# Variants of an antibody Fv against ribosomal protein bS6

The starting design is an antibody Fv modelled against small ribosomal subunit protein bS6 of Vibrio cholerae serotype O1, where it lies across a strand and the neighbouring helices. All structures and binding outcomes here are computed predictions, not measurements.

Target: MRHYEIVFMVHPDQSEQVAGMIERYTGSITEAGGKIHRLEDWGRRQLAYPINKLHKAHYVLMNVEADQAVVDELETAFRFNDAVLRNMIMRTKAAITEPSIMLKAREERVKRDEMKFDADVE

Starting design: VH: QVQLVQSGAEVKKPGASVKVSCKASGYTFTVYFMHWVRQAPGQGLEWVGWIFPFKGVTFYAQKFRGRVTMTRDTSISTAYMELSRLRSDDTAVYYCARTRGYSIDWSLLYWGRGTLVTVSS VL: QAVLTQPPSVSGAPGQRVTISCTGSSSYNIGKKDVHWYQQLPGTAPKLLIYGNDKRPSGVPDRFSGSKSGTSASLAITGLQAEDEADYYCQSSGSSPLNVVFGGGTQLTVL

Binder residues carry H: (heavy chain) or L: (light chain), and target residues have no prefix. Numbering runs sequentially along each chain.

CDR-H1 and CDR-H2 meet the helix bearing L103, R106 and E107. CDR-H3 covers the strand from I36 to E40 and the loop from T97 to P99, while CDR-L3 rests on the helix bearing E23, T26, G27 and T30.

## 1. L:P97R

L:P97, in CDR-L3, lies against T26, G27 and T30. With arginine here, the modelled interaction gets far weaker, and the change is dropped. No reliable pose emerges, but a long, charged side chain probably fits poorly so close to the helix.

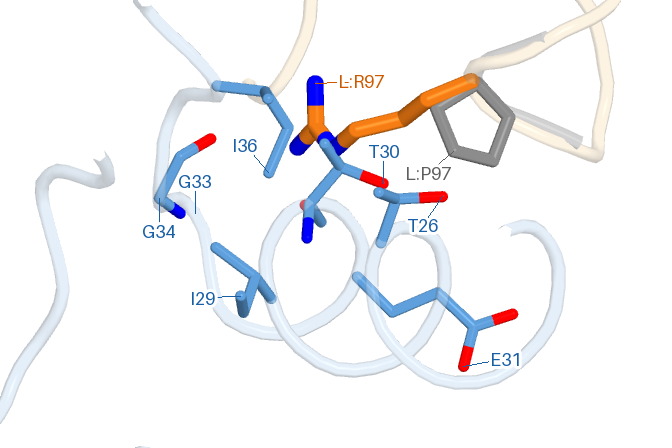
L:P97R overlaid on the earlier pose near T26 and T30, with the old side chain gray, the new one orange and target residues blue. Each close-up shows one of several predicted models, with close polar atoms joined by dashes; some don't hold up in repeat predictions, and the text doesn't count them.

## 2. H:S103R and L:P97D

H:S103, in CDR-H3, touches T97, while L:P97 sits on the helix around G27. The mutant comes out far behind the starting design in the prediction. Its placement is uncertain, and either new charge could be responsible.

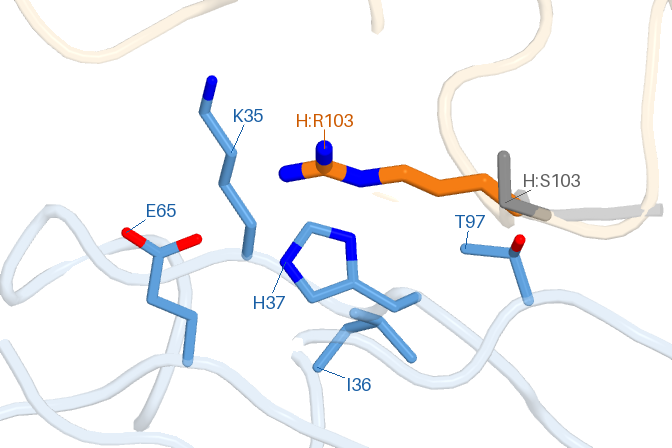
H:S103R overlaid on the earlier pose near H37 and T97.

## 3. H:F59K and H:Y102R

H:F59, in CDR-H2, rests against E23. H:Y102, in CDR-H3, hydrogen-bonds to E40 and also contacts R38, T97, E98, P99 and L103. This pair is predicted to bind far more weakly than the start. The complex cannot be placed with confidence, and the cost may come from trading either ring for a flexible positive side chain.

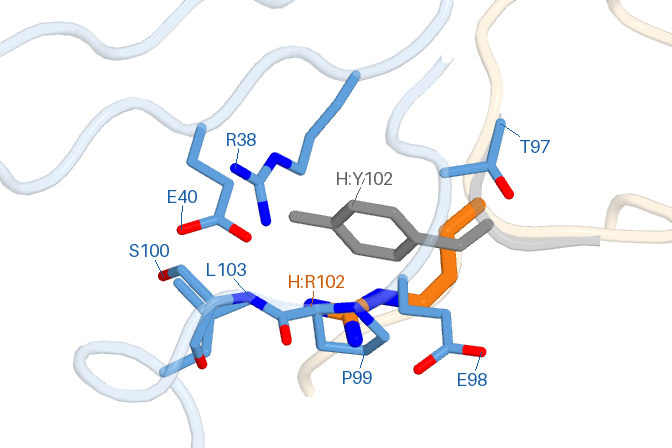
H:Y102R overlaid on the earlier pose near R38, E40 and P99.

## 4. H:F33Y

H:F33, in CDR-H1, only grazes L39. Tyrosine makes the modelled interaction far stronger, and this becomes the best design so far.

The added hydroxyl hydrogen-bonds to the backbone of L39. Elsewhere, H:F54 gains contact with W42, and L:L98 with I22. A strand backbone offers a fairly rigid partner, so the new bond plausibly anchors the Fv and settles the surrounding loops.

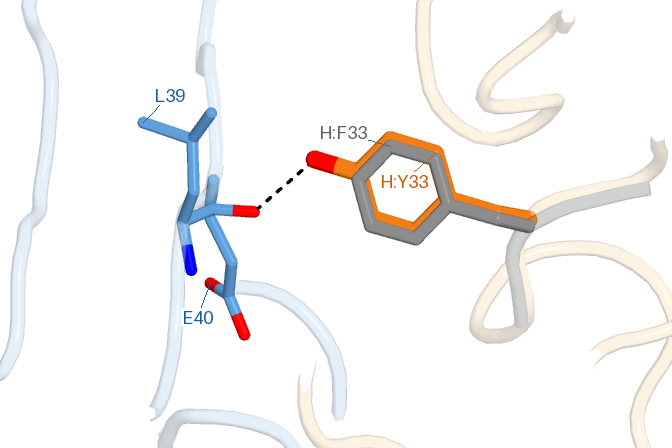
H:F33Y beside L39 and E40.

## 5. H:S103T and L:P97T

H:S103 contacts T97, and L:P97 covers T26, G27 and T30. The two threonines are expected to hurt binding and are not kept.

H:T103 makes a backbone-to-backbone hydrogen bond with H37. L:T97 hydrogen-bonds to T26 but leaves G27 and T30, and H:K55 loses contact with W42. The lost packing may outweigh the new bonds.

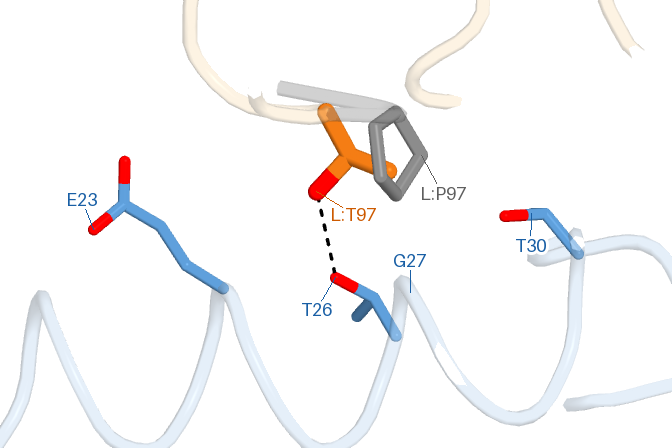
L:P97T beside T26, G27 and T30.

## 6. H:S103N

H:S103, next to T97, now changes alone. Predicted binding is essentially unchanged, so serine stays. Asparagine still touches T97, although H:F54 slips off W42. Either small polar side chain seems adequate here.

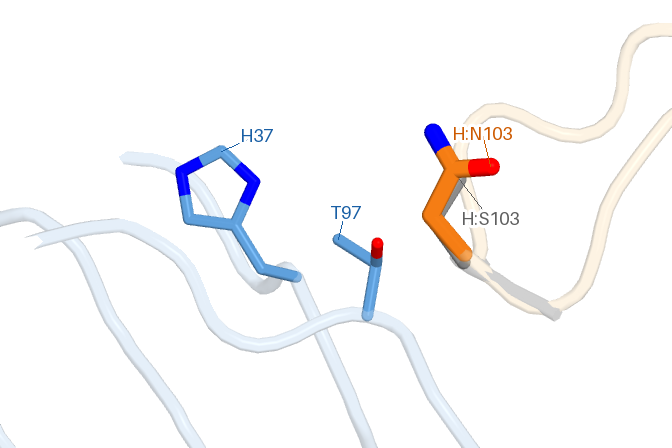
H:S103N beside H37 and T97.

## 7. H:F54E and H:F59S

In CDR-H2, H:F54 lies against W42, L103 and R106, and H:F59 against E23. The prediction puts this mutant far behind the best design so far, with no dependable pose. Glutamate could in principle pair with R106, but that is probably a poor exchange for the aromatic surface removed.

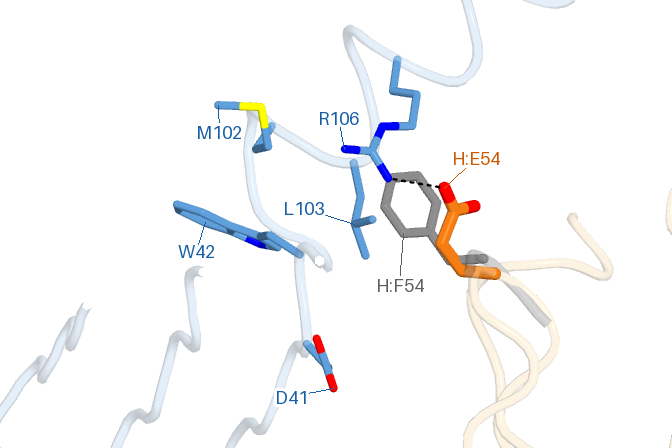
H:F54E beside W42, L103 and R106.

## 8. H:F52N and H:F59H

In the best design so far, H:F52 of CDR-H2 contacts E40, and H:F59 contacts E23. The modelled interaction gets much weaker, and both phenylalanines stay.

H:N52 has no lasting contact, H:H59 only brushes E23, and L:L98 loses I22. Even beside acidic residues, large rings may serve better than smaller polar groups, since glutamate also offers carbon atoms to lie against.

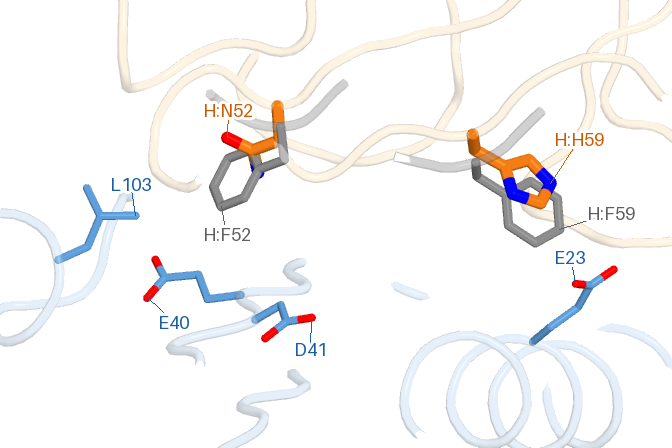
H:F52N and H:F59H with E23, E40 and D41.

## 9. H:V31G and H:F54L

H:V31, in CDR-H1, touches P99 and L103, while H:F54 meets W42, L103 and R106. Together the changes are expected to hurt binding badly, and neither is kept. No trustworthy pose shows why, though both trim nonpolar side chains around L103 and may leave that patch poorly covered.

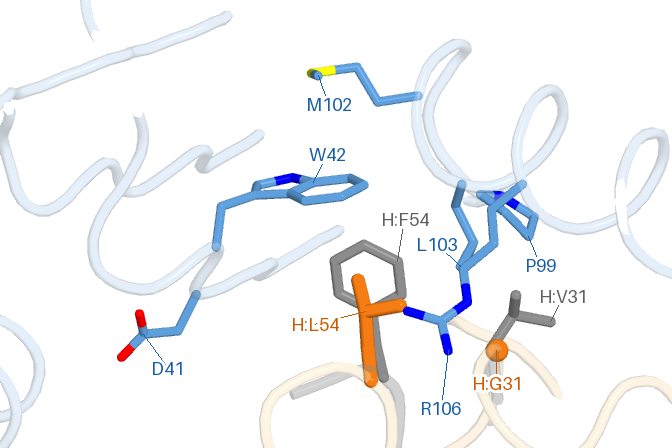
H:F54L and H:V31G with W42, P99, L103 and R106.

## 10. H:K55S and L:N99R

H:K55, in CDR-H2, touches W42 and sits near the similarly charged R106. L:N99, in CDR-L3, hardly reaches E23. The mutant is predicted to bind more tightly, and both changes carry forward.

H:S55 keeps the W42 contact and hydrogen-bonds to the D41 backbone, while L:R99 forms a salt bridge with E23. H:F52 gains contact with D41, H:F54 with M102 and H:F59 with A19, although a salt bridge between L:D34 and K35 is lost. Better charge matching is a likely reason, but the two contributions cannot be separated.

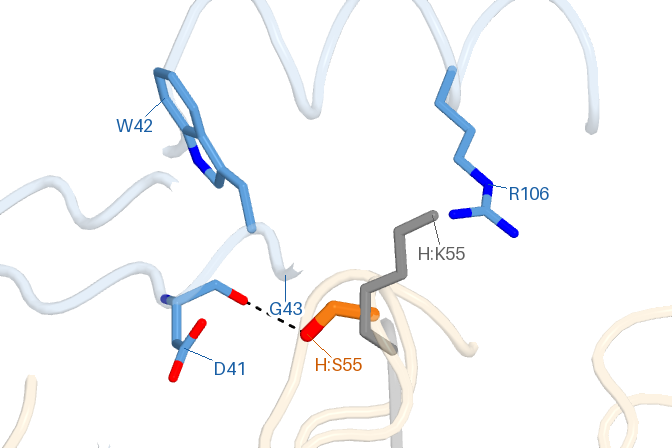
H:K55S beside D41, W42 and R106.

## 11. H:F52Y and H:V57L

H:F52 now contacts E40, D41 and L103, and its CDR-H2 neighbour H:V57 touches D41. The pair comes out ahead in the prediction and becomes the best design so far.

H:Y52 keeps E40 and D41 but leaves L103, while H:L57 spans D41 and A19. H:S55 gives up W42 to lie against D41 and hydrogen-bond with it. A closer fit around D41 may explain the gain, though neither change is tested alone.

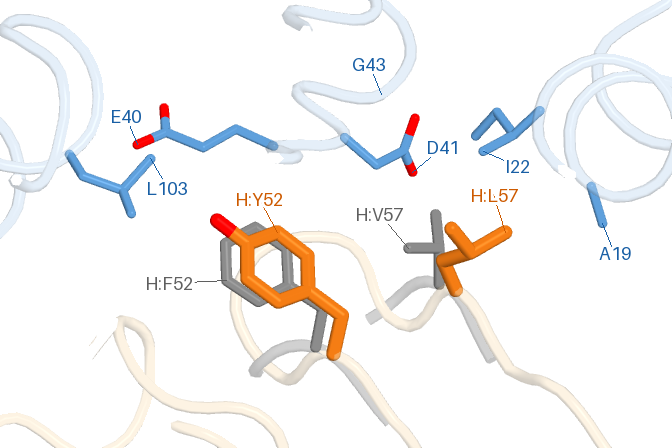
H:F52Y and H:V57L with A19, E40 and D41.

## 12. H:Y102A and L:K32G

H:Y102 hydrogen-bonds to E40 and spreads over R38, T97 to P99, and L103. L:K32, in CDR-L1, now only skims E31 and G33. The prediction is about level with the best design so far, which is retained.

H:A102 touches only P99, and L:G32 makes no persistent contact. The contacts do not explain why so much is lost at so little cost.

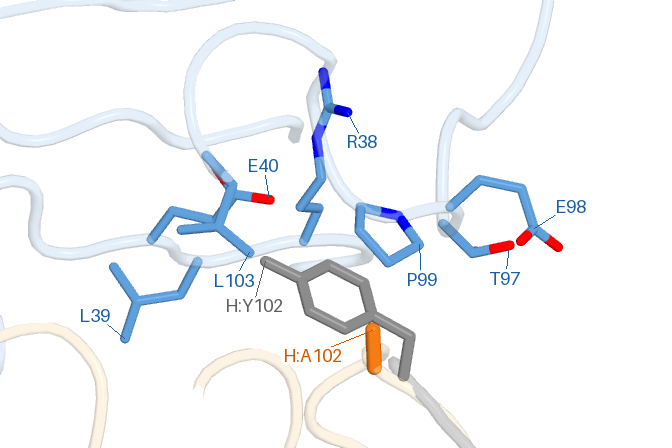
H:Y102A beside R38, E40, P99 and L103.

## 13. H:S55L

H:S55 sits against D41 and hydrogen-bonds to it. With leucine, the Fv is predicted to bind far more weakly, so serine stays.

H:L55 touches W42 instead, H:Y52 loses E40 and D41, and H:F54 loses W42. The bulkier side chain cannot hydrogen-bond and probably pushes its CDR-H2 neighbours out of place.

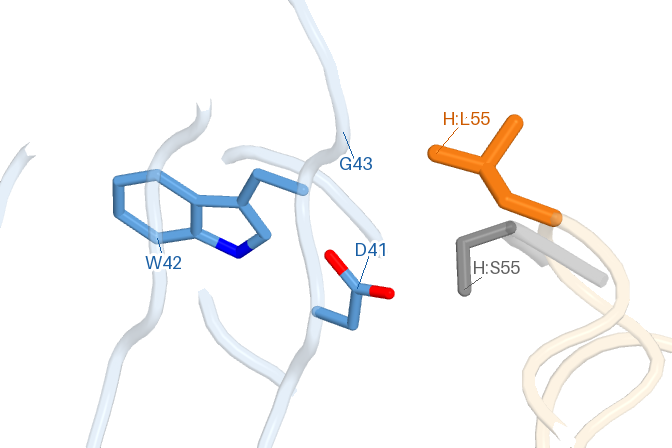
H:S55L beside D41, W42 and G43.

## 14. H:F59I and L:L98R

H:F59 rests on A19 and E23, and L:L98, in CDR-L3, on I22 and E23. This mutant falls far behind in the prediction and is set aside. No reliable pose is found, but either change could disturb the close packing along this helix, even with E23 available to pair with arginine.

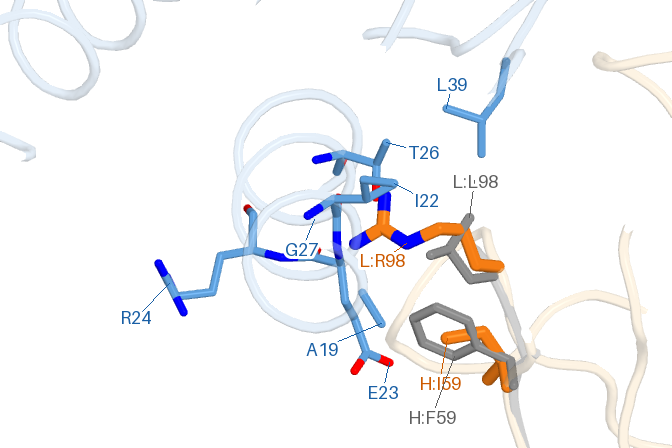
L:L98R and H:F59I overlaid on the earlier pose near A19, I22 and E23.

## 15. L:D34S

L:D34, in CDR-L1, no longer holds any stable contact with the target. Serine leaves the modelled interaction about the same and is not adopted. It also fails to engage the target, which likely explains the indifference.

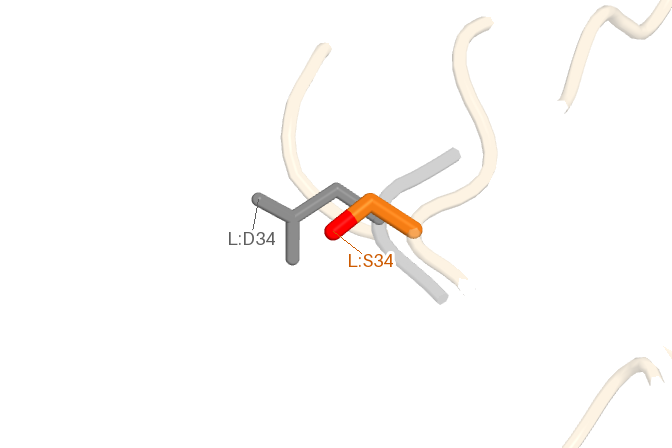
L:D34S, with no target residue near enough to be drawn.

## The best design and what the target wants

The best design overall is mutant 11, which combines H:F33Y, H:F52Y, H:K55S, H:V57L and L:N99R. It has a confidently modelled interface and is predicted to bind far more tightly than the start.

Final design: VH: QVQLVQSGAEVKKPGASVKVSCKASGYTFTVYYMHWVRQAPGQGLEWVGWIYPFSGLTFYAQKFRGRVTMTRDTSISTAYMELSRLRSDDTAVYYCARTRGYSIDWSLLYWGRGTLVTVSS VL: QAVLTQPPSVSGAPGQRVTISCTGSSSYNIGKKDVHWYQQLPGTAPKLLIYGNDKRPSGVPDRFSGSKSGTSASLAITGLQAEDEADYYCQSSGSSPLRVVFGGGTQLTVL

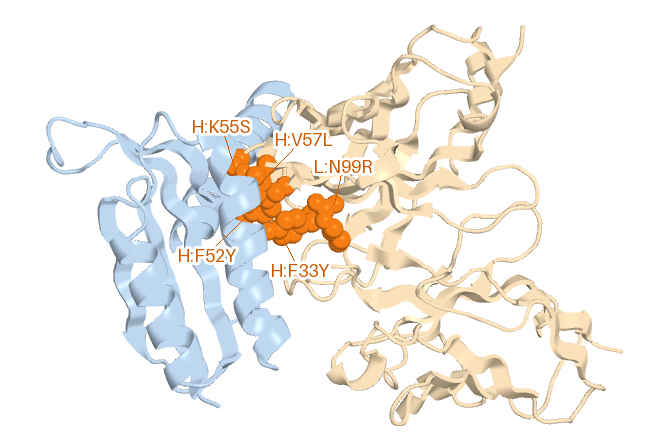
The whole final complex, with the target pale blue, the binder pale orange and side chains that differ from the start as orange spheres.

Along the target's strand, the predictions favor well-placed hydroxyls: H:Y33 reaching the L39 backbone and the small H:S55 at D41. Single changes support both. They also favor H:Y52 with H:L57 around D41, although these arrive as a pair.

On the helix from A19 to T30, they favor compact L:P97 and, on the evidence of paired changes, aromatic H:F59, nonpolar L:L98 and positive L:R99 facing E23. Around L103, they favor keeping nonpolar H:V31 and aromatic H:F54 together. H:Y102 appears replaceable by alanine despite its broad contacts, H:S103 tolerates asparagine, and L:K32 and L:D34 seem to matter little.

The predictions argue against arginine in place of L:P97 and leucine in place of H:S55. They also caution against replacing H:F54 or H:F59: every mutant that does so falls far behind, though always with a second change present.